# A minibinder against the Parvibium lacunae dehydratase

A tryptophan projecting from a helix is the landmark of this site on the 3-hydroxylacyl-ACP dehydratase of Parvibium lacunae. Near it lie a second tryptophan, a glutamate and the edge of a strand. All structures and binding outcomes here come from computational prediction, not from experiment.

Target sequence: MCLLDRILDYRSNYIEIAAHVQEHAWYLNRAGEMPSWIALEMMAQAAAAYSGLERWLDGQTDQSSRVGMLLGTRELSLLKPTVAINSELRVIAHQTYRDSAGMGAIQGELWHGDAQIATALLKVYELPADISMDSL

Starting binder, 71 residues: NKALKLFKKLVKKAKEFFKDEDEVTIEYVNYDDEEADHYAALIQNKKGDAFLIIVDADGKITYPDSFLNAQ

The binder's sheet covers target Trp37 and Trp26, its third strand pairs with the target backbone between Thr73 and Leu76, and its C-terminal loop reaches toward target Leu70. Each candidate is made from the current lead and compared with it.

## The binder's C-terminal loop

Thr62Leu ranks better and becomes the current lead. Both side chains rest against target Met1, so the partner is unchanged. The larger, wholly nonpolar leucine probably makes a better neighbour for a methionine.

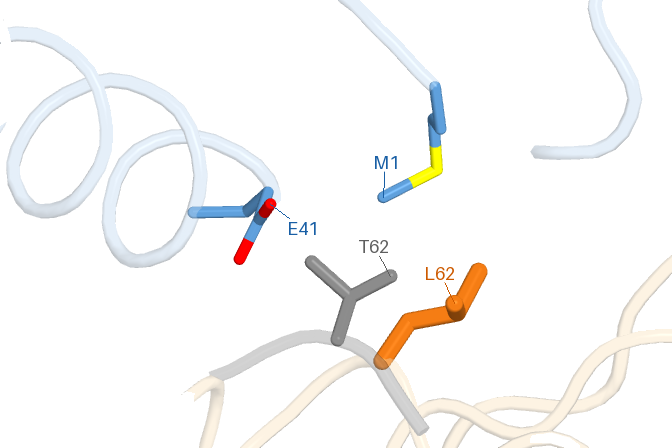
Thr62Leu beside target Met1 and Glu41, with the old side chain gray, the new one orange and target residues blue. In every panel, a dashed line is a polar contact in that particular model; a bond that most other predictions lack is treated as absent in the text.

Ser66Ala ranks about the same and is not kept. The serine has no consistent partner, and the alanine only grazes target Glu41, Gln45 and Ala48, so little seems to be at stake here in this lead.

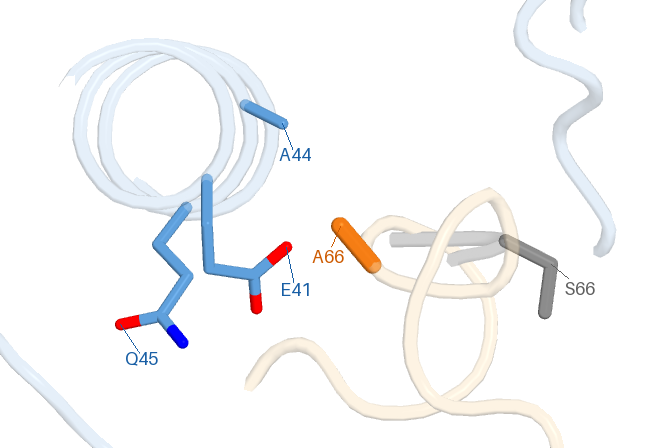
Ser66Ala near target Glu41, Ala44 and Gln45, with the old binder overlaid on the new pose.

Glu27Asp/Phe67Gln leaves predicted binding essentially unchanged, and the lead stays. In the binder's first strand, the shorter Asp27 still touches target Trp37 but loses the hydrogen bond to it. In the loop, Phe67 lies against target Ala47, Ala48 and Gly68 through Leu70, whereas glutamine just brushes Val67 and Gly68. The contacts do not explain why these losses cost so little.

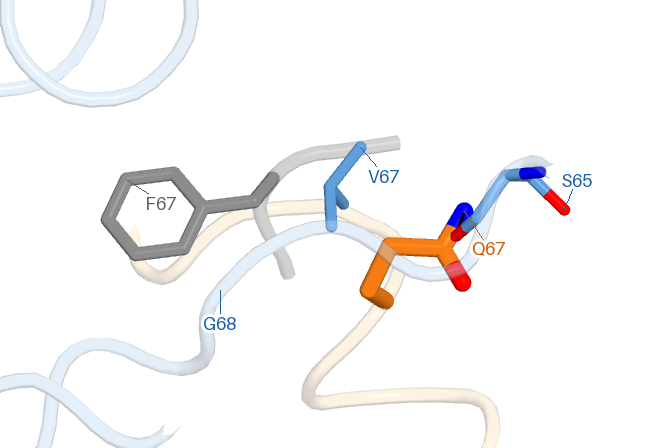
Phe67Gln near target Ser65, Val67 and Gly68, with the old binder overlaid on the new pose.

## Around target Trp37 and Glu41

Glu27Leu/Leu42Lys ranks far worse, and the binder cannot be placed reliably on the target. In the lead, binder Glu27 hydrogen-bonds to target Trp37, and Leu42, in the second strand, sits against target Trp37 and Leu76. A leucine side chain cannot make that bond, and lysine brings a charge to a greasy patch. Either change could be responsible.

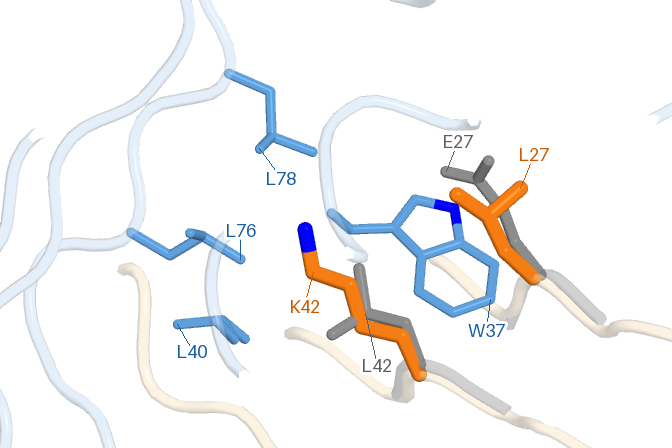
Glu27Leu/Leu42Lys overlaid on the earlier pose, with target Trp37, Leu40, Leu76 and Leu78.

Tyr63Arg/Asp65Asn is predicted to boost binding and takes over as the current lead. Binder Tyr63 lies against target Glu41, Ala44 and Leu70. Arginine keeps the nonpolar contacts and forms a salt bridge with the glutamate. Binder Asp65 has no regular partner, while asparagine hydrogen-bonds to the backbone of target Leu70 and Leu71. The binder moves, parting its Ala50 from target Leu76 and its Ile54 from target Met1. The new polar contacts plausibly outweigh this, though the credit cannot be divided.

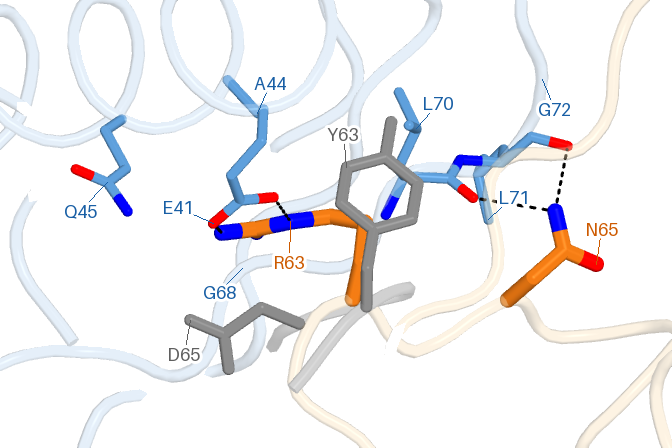
Tyr63Arg/Asp65Asn with target Glu41, Ala44, Leu70 and Leu71.

With Arg63Tyr/Ser66Glu, the design ranks worse. Tyrosine offers target Glu41 a neutral hydrogen bond in place of the salt bridge, and binder residue 66 trades a light touch on target Met69 and Leu71 for one on Met133. As the binder resettles, its Ala50 regains target Leu76, but its Leu52 leaves target Leu40 and Glu41. The missing charge pair is one likely cause.

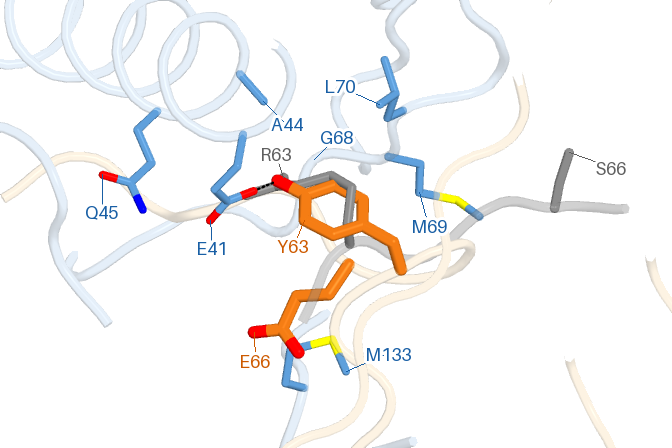
Arg63Tyr/Ser66Glu with target Glu41, Ala44, Leu70 and Met133.

## The binder's second and third strands

Ala41Ser/Asp49Gly is predicted to diminish binding sharply, and no trustworthy complex emerges. In this lead, binder Ala41 only skims target Trp37, and binder Asp49 only skims target Thr73, Arg74 and Glu75. Such faint contacts do not account for the result. Both positions are in strands, so a flexible glycine or a more polar serine may unsettle the binder's own sheet.

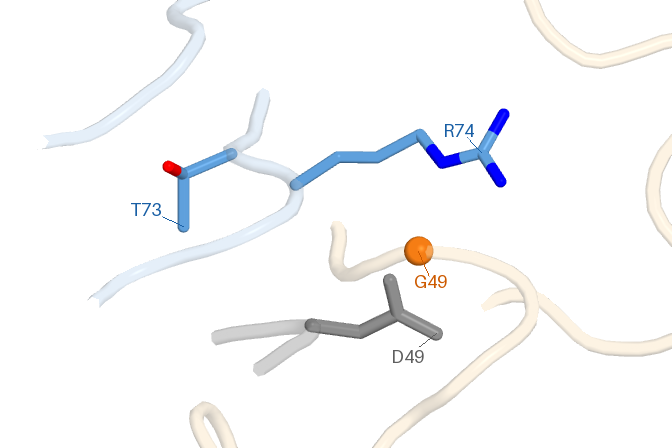
Asp49Gly beside target Thr73 and Arg74.

Ala50Gln/Asn65Val ranks worse. Binder Gln50 retains the alanine's backbone pairing with target Thr73 and adds hydrogen bonds to that residue and to the backbone of Arg74 and Leu76. Binder Val65 leans on target Met69 but gives up the asparagine's bonds to the Leu70 and Leu71 backbone. The binder also shifts, gaining contact with target Met1 and Glu41 while its Glu27 loses the bond to target Trp37 and its Gly48 and Leu42 let go of target Leu76. The added bonds apparently do not repay the lost ones.

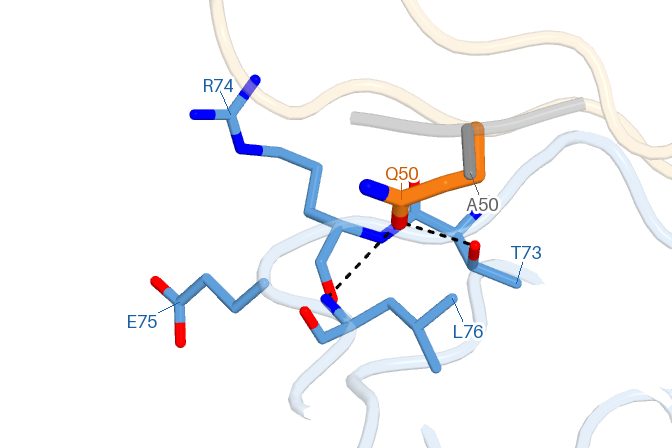
Ala50Gln with target Thr73, Arg74, Glu75 and Leu76.

For Leu42Thr/Asp49Asn, predicted binding is diminished. Binder Thr42 still meets target Trp37 but no longer reaches Leu76, which binder Gln44 and Ala50 pick up in an altered pose. Binder Asn49 brushes the same residues as the aspartate. The shorter side chain at 42 may be the problem, although removing a negative charge near target Arg74 could also matter.

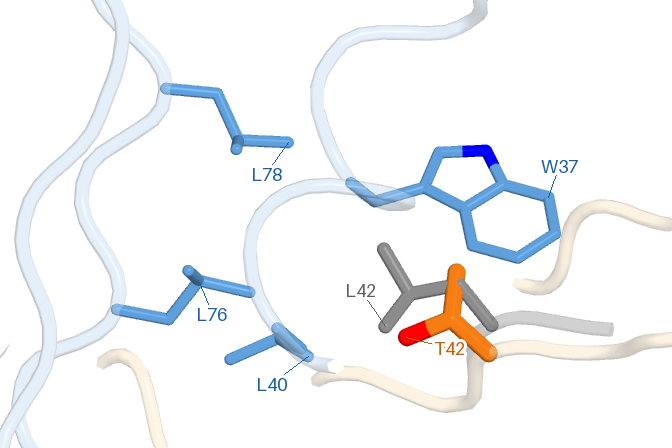
Leu42Thr with target Trp37, Leu40, Leu76 and Leu78.

Leu42Trp ranks far worse, with no dependable binding arrangement. Tryptophan is hydrophobic, like the leucine that fits against target Trp37 and Leu76, but its broad, rigid ring is probably too large. Together with the lysine and threonine candidates, this suggests a space suited to a medium-sized aliphatic group.

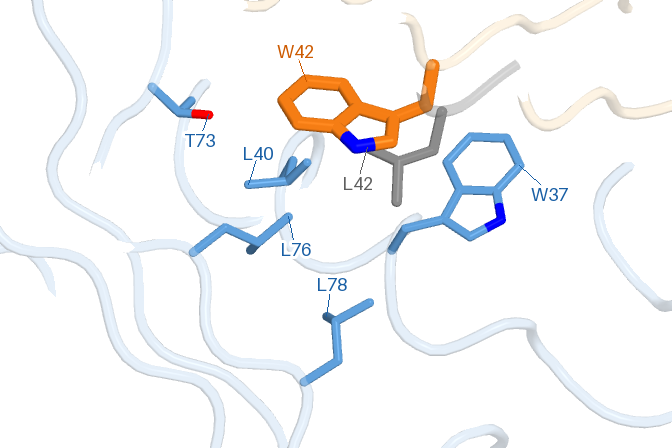
Leu42Trp with target Trp37, Leu40, Thr73, Leu76 and Leu78.

## The loop backbone and the sheet face

Pro64Ile is predicted to diminish binding greatly. The binder's loop proline makes a backbone hydrogen bond with target Leu70 and rests against Met133, while isoleucine holds no lasting contact. Gains elsewhere, with target Met1, Thr73 and Leu76, do not compensate. Proline's ring restricts the backbone and probably holds the loop in a shape that can pair with the target strand.

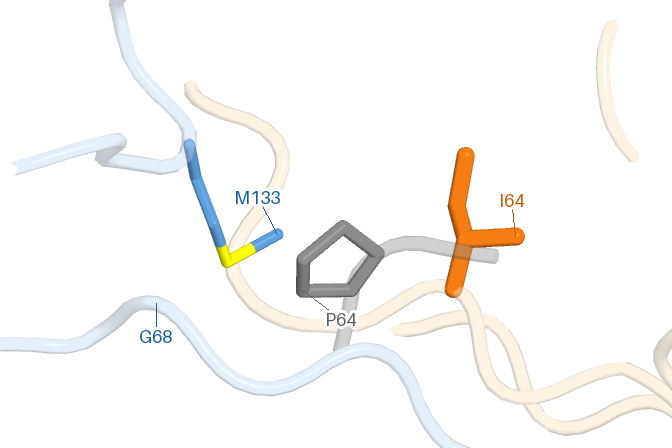
Pro64Ile near target Gly68 and Met133.

Ala50Thr/Leu52Glu ranks far worse, and the binder's position becomes uncertain. In the lead, binder Leu52 lies against target Trp37, Leu40 and Glu41. A glutamate there would bury a negative charge beside another, which is the likelier cause. The branched threonine might also disturb the close fit of binder Ala50 against target Thr73.

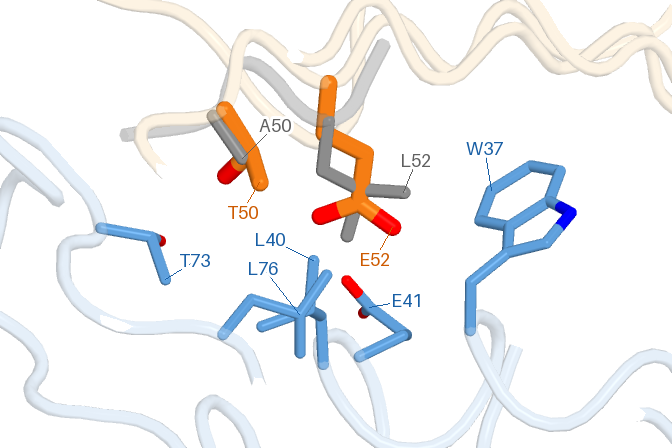
Ala50Thr/Leu52Glu with target Trp37, Leu40, Glu41, Thr73 and Leu76.

Ala41Phe/Ile54Leu brings a large drop in predicted binding. Binder Phe41 is as marginal to target Trp37 as the alanine. Binder Leu54 keeps the isoleucine's contacts with target Trp26 and Glu41 and adds Met1, which binder Leu62 loses. Other contacts appear, including a salt bridge from binder Lys60 to target Asp134. None of this explains so large a drop, and the bulky phenylalanine may instead strain the binder's fold.

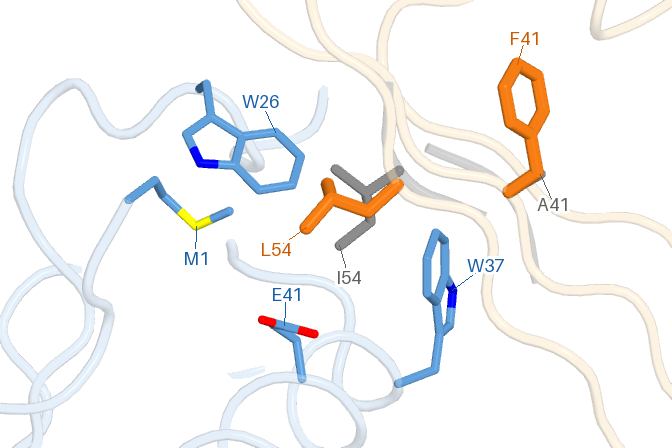
Ala41Phe/Ile54Leu with target Met1, Trp26, Trp37 and Glu41.

Leu52Trp/Arg63Tyr ranks worse. Binder Trp52 hydrogen-bonds to target Glu41 and extends to Ala44 and Leu70, but abandons Trp37. Binder Tyr63 retains only target Leu70, and the salt bridge is gone. The displaced binder gains contact with target Met1 and Leu76, yet target Trp37 loses both its bond to binder Glu27 and its contact with binder Ala40. The large ring seems to take over the arginine's space and loosen the hold on Trp37, though it is not tested alone.

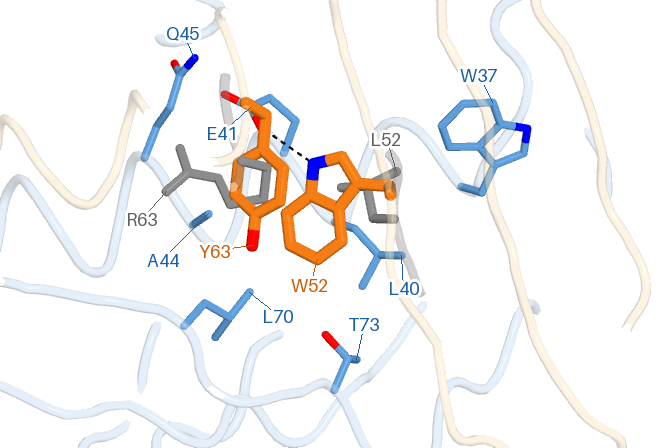
Leu52Trp/Arg63Tyr with target Trp37, Leu40, Glu41, Ala44 and Leu70.

## Target Met1, Trp26 and the Leu70 strand

His38Lys/Ser66Ala ranks better and is adopted as the current lead. In the binder's second strand, His38 touches target Trp26, and the longer lysine reaches Met1 as well. Binder Ala66 settles against target Met69 and Leu71, which the serine only grazes, and forms a backbone hydrogen bond with Leu70. Binder Pro64 also gains target Met69 and Leu136. Ser66Ala alone is neutral in an earlier lead, but the loop has since changed, so either substitution may contribute.

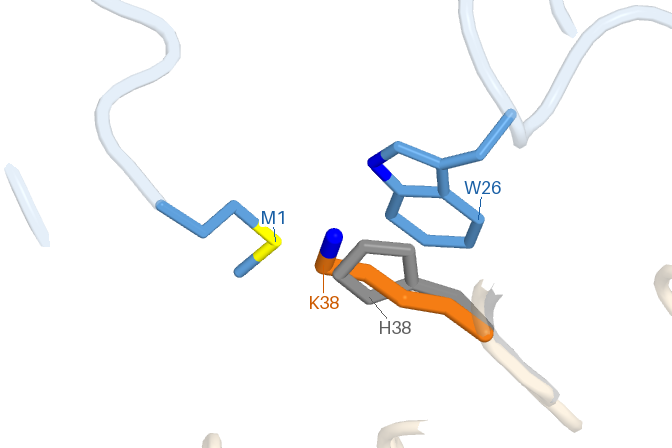
His38Lys beside target Met1 and Trp26.

Ile54Val is predicted to diminish binding. In this lead, the third-strand isoleucine spans target Met1, Trp26 and Glu41. Valine, one carbon smaller, keeps the methionine and tryptophan but falls short of the glutamate, presumably leaving a gap.

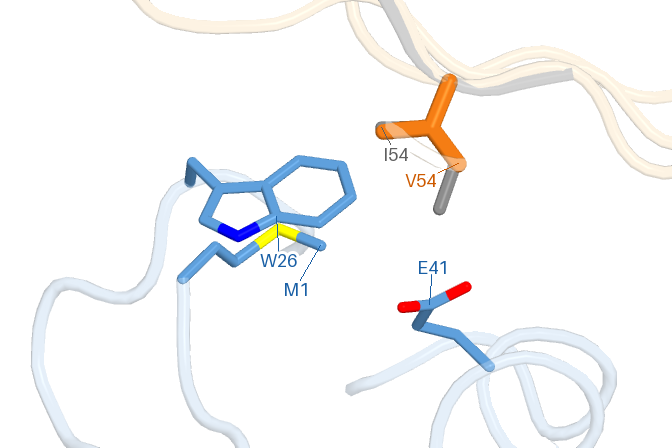
Ile54Val with target Met1, Trp26 and Glu41.

Glu27Asp/Pro64Ala ranks far worse. Binder Asp27 again lacks the hydrogen bond to target Trp37. Binder Ala64 loses the proline's backbone bond to target Leu70 and its contacts with Met69, Met133 and Leu136. Binder Arg63 also lets go of target Ala44 and Gly68, and binder Asp49 loses the salt bridge it makes with target Arg74 in this lead. Since Glu27Asp is tolerated in an earlier pair and Pro64Ile is damaging alone, the missing proline is the stronger suspect.

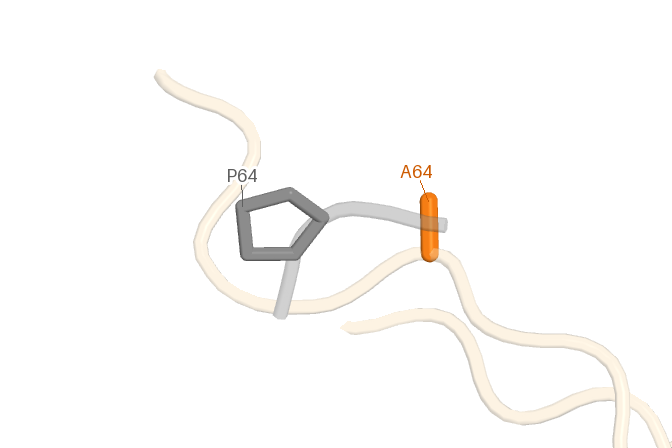
Pro64Ala, with the old binder overlaid on the new pose and no target residue near enough to draw.

Arg63Phe ranks worse. Phenylalanine lies against target Glu41, Ala44 and Leu70, but can make neither the arginine's salt bridge to Glu41 nor its hydrogen bond to the Gly68 backbone. Binder Pro64 also loses target Leu136. This single substitution supports the reading from the tyrosine candidates that the arginine's charged tip matters.

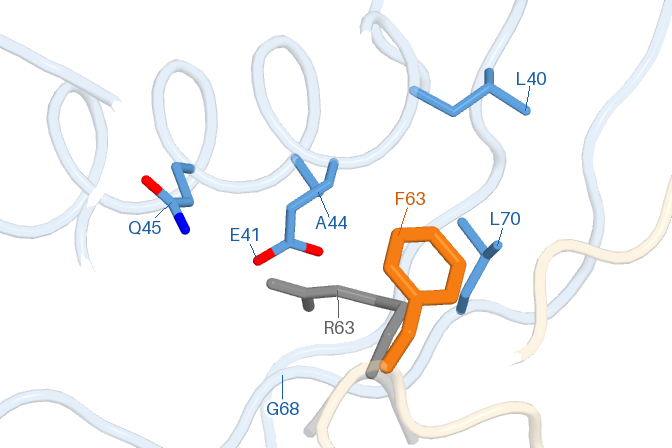
Arg63Phe with target Glu41, Ala44, Gly68 and Leu70.

## What the target wants from a binder

The best design overall carries His38Lys/Thr62Leu/Tyr63Arg/Asp65Asn/Ser66Ala. It ranks far better than the starting binder, and its interface is predicted with confidence.

Final sequence: NKALKLFKKLVKKAKEFFKDEDEVTIEYVNYDDEEADKYAALIQNKKGDAFLIIVDADGKILRPNAFLNAQ

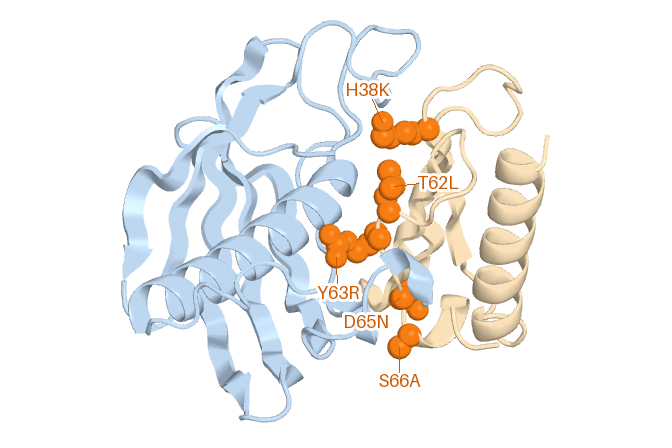
The final complex, with the target pale blue, the binder pale orange and the side chains that differ from the start as orange spheres.

The predictions favor a closely fitted nonpolar face over target Trp37 and Trp26, formed by binder Val29, Ala40, Leu42, Leu52 and Ile54. At its rim, binder Leu62 and the long chain of Lys38 meet target Met1. Binder Glu27 adds a hydrogen bond to target Trp37, though that bond appears dispensable.

They also favor backbone pairing in two places. Binder Gly48 and Ala50 pair with the target between Thr73 and Leu76, with binder Asp49 beside target Arg74. In the loop, a rigid Pro64, a polar Asn65 and a small Ala66 engage the backbone of target Leu70. Next to them, binder position 63 does best with arginine, which supplies both nonpolar contact and a charge to match target Glu41.

The predictions disfavor replacing Pro64, putting an aromatic ring at 63, shortening Ile54 or enlarging Leu42. On the evidence of paired substitutions only, they also argue against charge at 42 or 52, tryptophan at 52, and changes to Ala41, Asp49 or Ala50. Extra contacts often accompany a worse ranking, so a new one is worth having only if the hold on target Trp37, Glu41 and Leu70 survives.